Tuning a minibinder against ribosomal protein bL17

The surface this binder covers is mostly helical, with a patch of alanine, leucine and other nonpolar side chains set among many arginines and lysines. It belongs to the large ribosomal subunit protein bL17 from the Parcubacteria group. Every structure and binding effect described here is computed, not measured.

The target sequence: MRHRKEGKKFNRKTGARRSFLRNLVGDVVRHGKIETTEARAKALRPLVEHLVTIAKRGDLASRRILLRRLHNKNVVERLLDEVGPRYADRKGGYMRVLKLGKTRKRDGVRLARLEFV

The starting 93-residue binder: DDDDDDDDADFDPGEGLTAEEVVETADMMIDQAEDAPDERTWRRNLRFFRRVGEGASDDDLRDLVEDLRRRRGNPRYREMREVLEEILEERAQ

Each mutant is compared with the reference, the best design so far, which at first is the starting binder. Substitutions are always in the binder.

When p.Leu17Tyr is introduced, predicted binding is greatly weakened. The binder's Leu17 sits in a loop and rests on the target's Ala39 and Arg40. With tyrosine, no reliable complex emerges, perhaps because the broad, rigid ring cannot fit there.

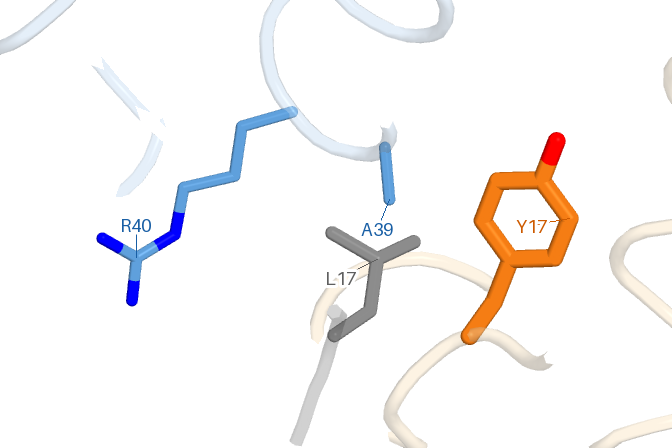
The p.Leu17Tyr mutant overlaid on the reference pose, with the old side chain gray, the new one orange and target Ala39 and Arg40 blue. Throughout, dashed lines are the polar contacts of just the one model drawn; the text goes by what most predictions agree on, which may be fewer bonds.

The binder with p.Arg70Ala is expected to bind about as avidly as the reference. Neither side chain at this fourth-helix position keeps hold of the target, so trimming it has little to disturb.

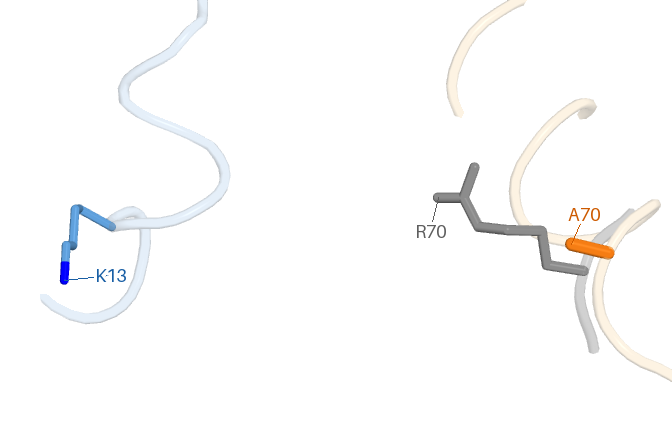
The p.Arg70Ala substitution with target Lys13.

For p.Asp67Ile, the predicted outlook is neutral. Also in the fourth helix, the aspartate has no lasting partner, and isoleucine only grazes the target's Arg12. The binder shifts, bringing its Pro37 onto target Thr53 while its Asp31 loses a salt bridge to target Arg18.

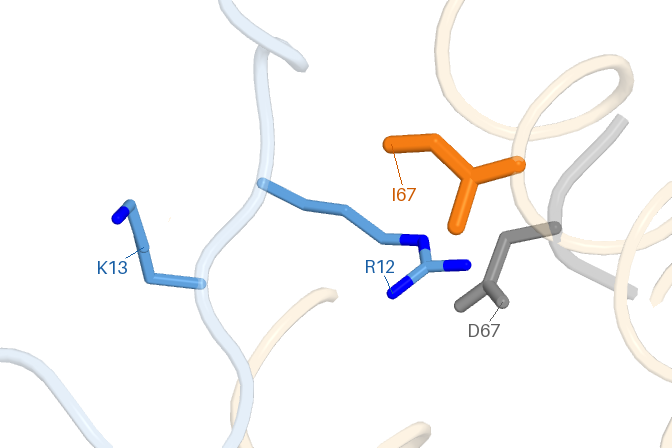
The p.Asp67Ile substitution with target Arg12 and Lys13.

With p.Glu21Tyr, modelled binding drops sharply. The binder's Glu21, in the second helix, lies against the target's Phe20 and Arg40 and pairs with the arginine's positive charge. Tyrosine cannot supply that salt bridge, which may be why the mutant finds no convincing position.

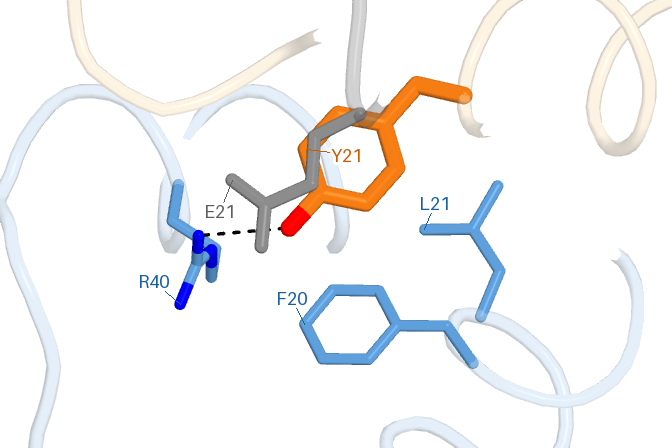
The p.Glu21Tyr substitution with target Phe20, Leu21 and Arg40.

The binder carrying p.Leu17Lys is predicted to bind far less avidly. Its placement on the target becomes uncertain. Lysine would put a positive charge where leucine meets target Ala39 and Arg40, so it plausibly fails through repulsion, as tyrosine may through shape.

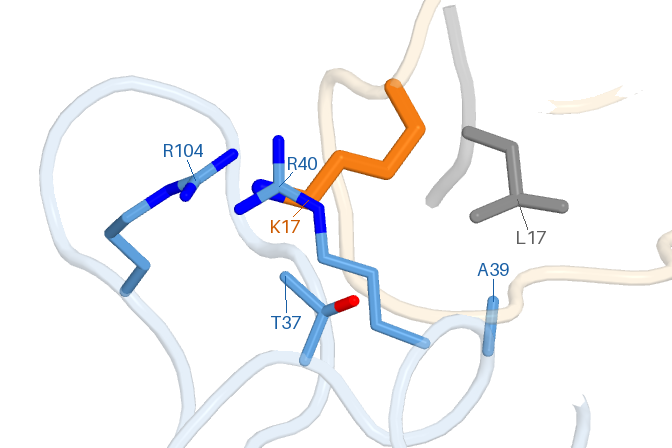
The p.Leu17Lys mutant overlaid on the reference pose, with target Thr37, Ala39, Arg40 and Arg104.

The computed outlook for p.Asp27Thr is strongly negative. The binder's Asp27, in the second helix, forms a salt bridge with target Arg17, and the mutant yields no dependable complex. Threonine removes the charge and is also a poor helix former, so either could contribute.

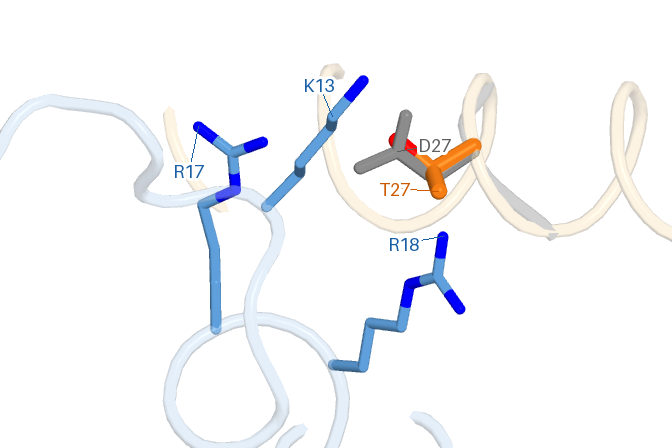
The p.Asp27Thr mutant overlaid on the reference pose, with target Lys13, Arg17 and Arg18.

When p.Ala36Thr goes in, predicted binding improves, and this mutant becomes the reference. Both side chains merely brush the target's His50 from a loop. Nearby, binder Gln32 gains a hydrogen bond to the backbone of target Leu47, while binder Asp31 loses its bridge to target Arg18. The benefit seems indirect, perhaps a better seating of the adjoining helix.

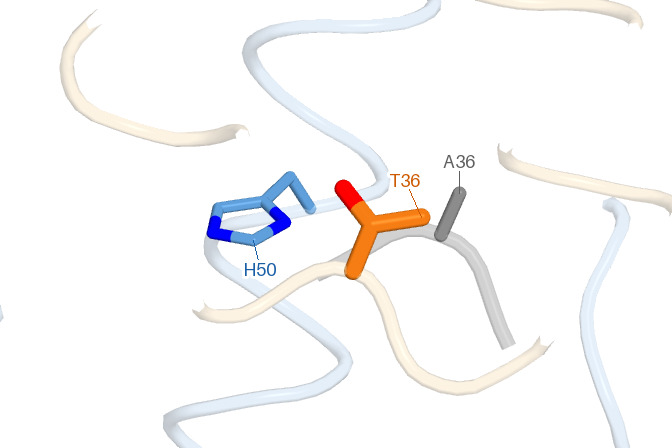
The p.Ala36Thr substitution with target His50.

Adding p.Glu21Trp should make the binder much less avid, according to the model. Here the glutamate touches target Phe20 and Leu21 and still bridges to Arg40. Tryptophan, bulky and uncharged like tyrosine, leaves the bound arrangement unresolved.

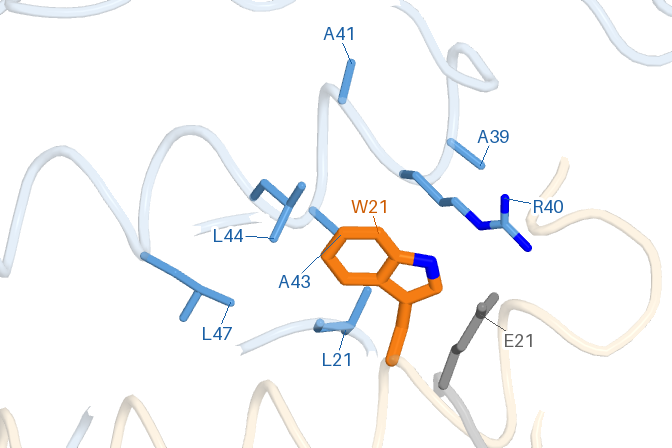
The p.Glu21Trp mutant overlaid on the reference pose, with target residues including Leu21, Arg40 and Leu44.

For p.Trp42Phe, the predicted outlook is positive, and the substitution joins p.Ala36Thr in the reference. Neither ring at this third-helix position makes steady contact with the target. Yet binder Glu21 now leans on target Arg40, and binder Glu34 gains salt bridges to target Arg68 and Arg69. The smaller ring may let the binder's helices settle differently, though the contacts do not show how.

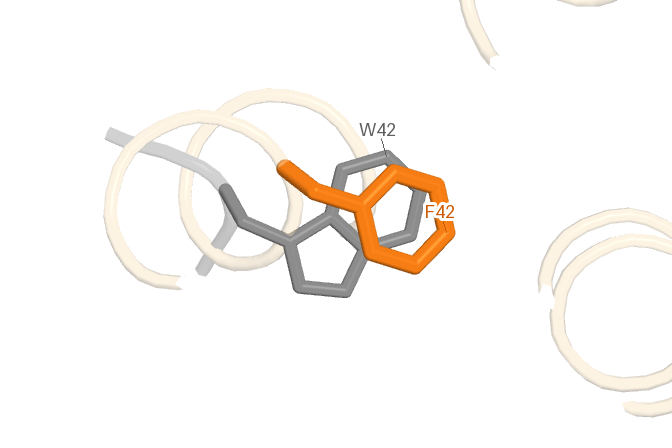
The p.Trp42Phe substitution, with no target residue close enough to draw.

Introducing p.Leu17Met strengthens predicted binding, and it too is carried forward. Methionine keeps leucine's contacts with target Ala39 and Arg40 and also reaches Ala43, while binder Asp63 picks up a salt bridge to target Arg12. Slim, flexible and uncharged, methionine probably follows this surface without the bulk of tyrosine or the charge of lysine.

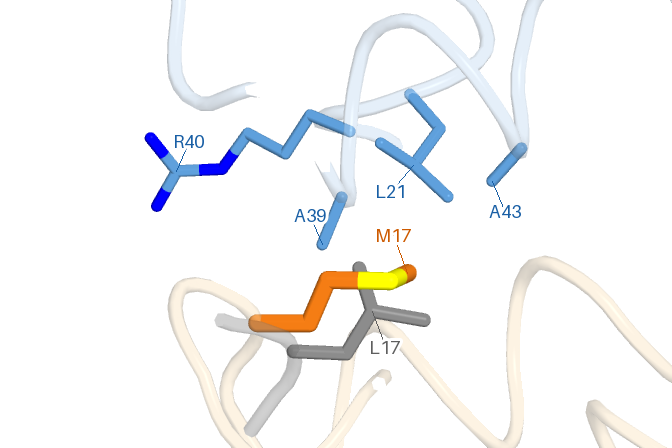
The p.Leu17Met substitution with target Leu21, Ala39, Arg40 and Ala43.

In this updated background, the binder with p.Glu21Trp is expected to bind less avidly than the reference. This time the ring finds a place against target Phe20, Leu21, Leu24, Arg40 and Leu44, and neighboring binder residues gain contacts too. But the salt bridge to Arg40 is gone, as is binder Glu24's hydrogen bond to the backbone of target Arg22. The extra packing apparently cannot repay those polar losses.

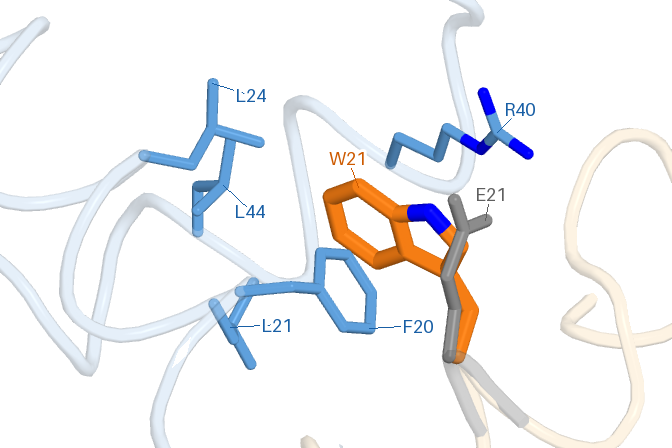
The p.Glu21Trp substitution with target Phe20, Leu21, Leu24, Arg40 and Leu44.

The modelled outlook for p.Pro13Ile is strongly negative. Either residue only skims target Ala39, but the surroundings change. Binder Asp7 trades target Arg45 for Lys99, and binder Asp10 loses Lys99. Binder Glu24 lets go of the target's Arg22 backbone, although binder Met28 gains contact with target Leu21. Proline's rigidity may hold this loop in a shape that positions its neighbors.

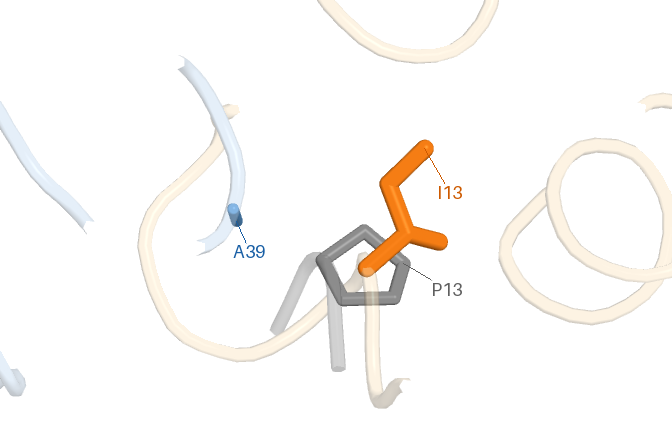
The p.Pro13Ile substitution with target Ala39.

When p.Asp10Glu is introduced, predicted binding is essentially unchanged. The longer acid in the first helix keeps the salt bridges to target Lys42 and Lys99, though it approaches the like-charged target Glu38. Binder Asp63 loses its bridge to target Arg12 at no evident cost.

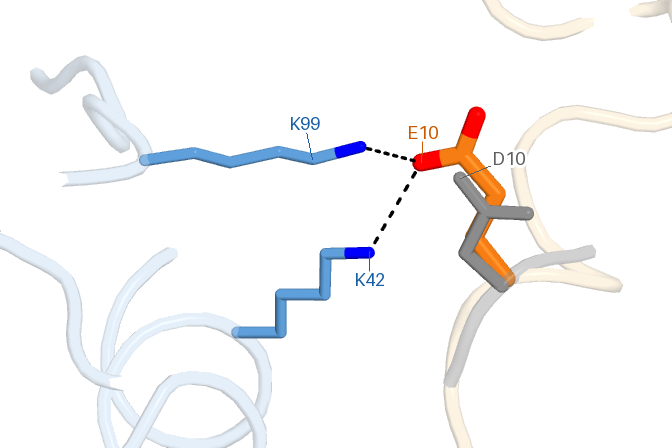
The p.Asp10Glu substitution with target Lys42 and Lys99.

The binder with p.Gln32Glu is predicted to bind less avidly. Glutamate still lies against target Leu47 and His50, but the second helix loses its hydrogen bond to the Leu47 backbone. The likely reason is that glutamine's amide can donate to a backbone carbonyl, whereas a carboxylate cannot. The binder's Asp63 again parts from target Arg12.

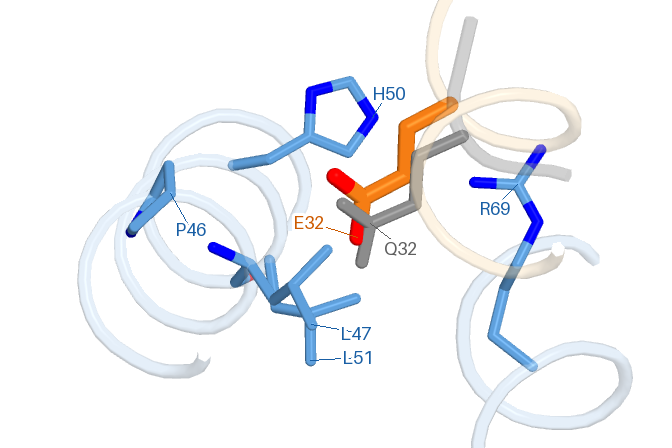
The p.Gln32Glu substitution with target Pro46, Leu47, His50, Leu51 and Arg69.

For p.Phe11Gln, the computed outlook is very poor. The binder's Phe11 extends from a loop onto target Ala39 and Lys42, and with glutamine no trustworthy complex forms. A polar amide is probably a poor stand-in for a ring covering alanine's methyl group and lysine's hydrocarbon stem.

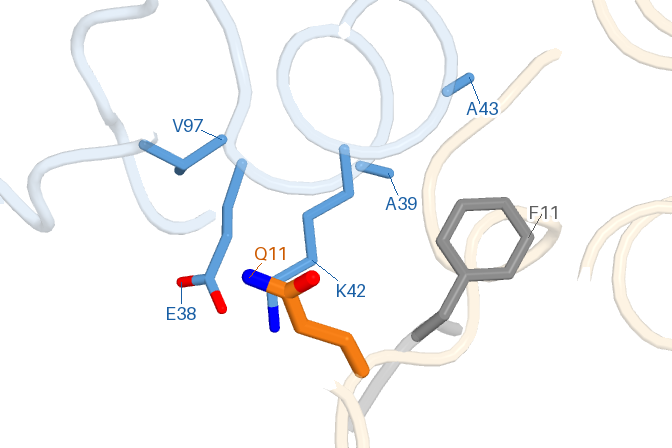
The p.Phe11Gln mutant overlaid on the reference pose, with target Glu38, Ala39, Lys42, Ala43 and Val97.

With p.Asp27Asn, predicted binding stays about the same. In this reference, binder Asp27 no longer holds target Arg17, and asparagine finds no partner either. The links from binder Glu24 to target Arg22 and from binder Asp63 to target Arg12 also lapse. The charge is dispensable here, so threonine's earlier failure could reflect either its branched shape or a salt bridge that mattered only in the starting design.

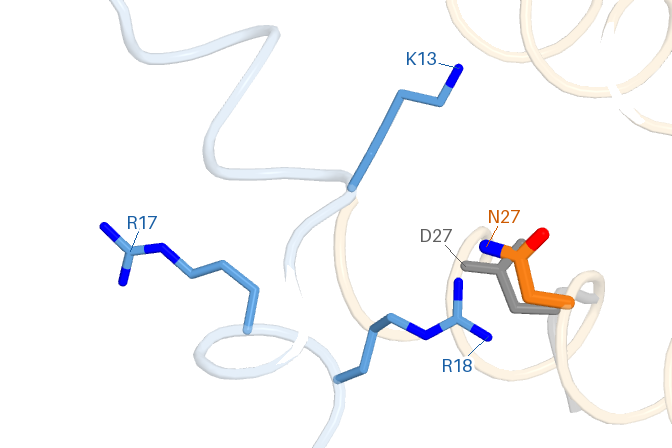
The p.Asp27Asn substitution with target Lys13, Arg17 and Arg18.

The binder with p.Glu66Leu should be about as avid as the reference, by prediction. Neither residue in this fourth-helix position engages the target steadily, so the added hydrophobicity has nothing to work on.

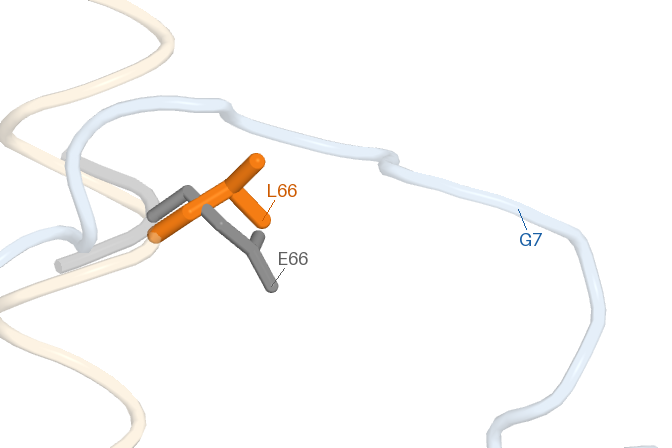
The p.Glu66Leu substitution with target Gly7.

The best design overall is p.Leu17Met+p.Ala36Thr+p.Trp42Phe. It is predicted to bind far better than the starting binder, with a confidently modelled interface.

Its sequence: DDDDDDDDADFDPGEGMTAEEVVETADMMIDQAEDTPDERTFRRNLRFFRRVGEGASDDDLRDLVEDLRRRRGNPRYREMREVLEEILEERAQ

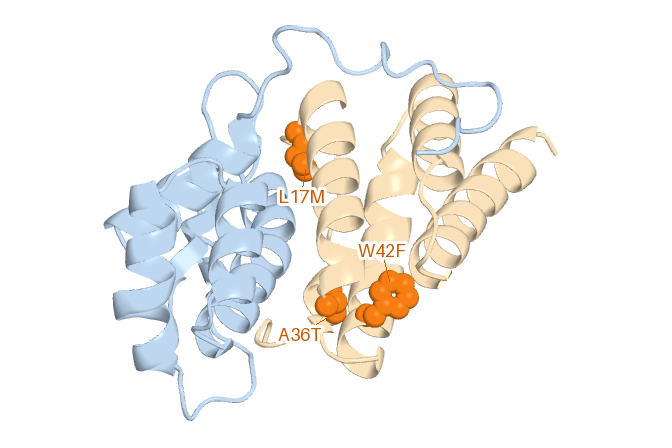
The final complex, with the target pale blue, the binder pale orange and side chains that differ from the start as orange spheres.

The predictions favor a binder that covers the target's Ala39, Arg40, Lys42 and Ala43 with well-fitted nonpolar side chains: phenylalanine at binder position 11 and methionine at 17, with proline at 13 in the loop between them. They favor glutamate at 21 to pair with target Arg40, and glutamine at 32 to bond with the target's Leu47 backbone. Threonine at 36 and phenylalanine at 42 appear to help indirectly.

Acids suit the positively charged rim, with either aspartate or glutamate at binder position 10 facing target Lys42 and Lys99. Though untested by substitution, binder Glu24 bonds to the target backbone around Leu21, binder Met28 and Phe48 extend the nonpolar contact, and binder Glu34 and Asp35 pair with target Arg69.

The predictions argue against tyrosine or lysine at binder position 17, large aromatics at 21, glutamine at 11, isoleucine at 13, glutamate at 32 and, at least in the starting design, threonine at 27. The changes tried at 66, 67 and 70 offer no predicted gain.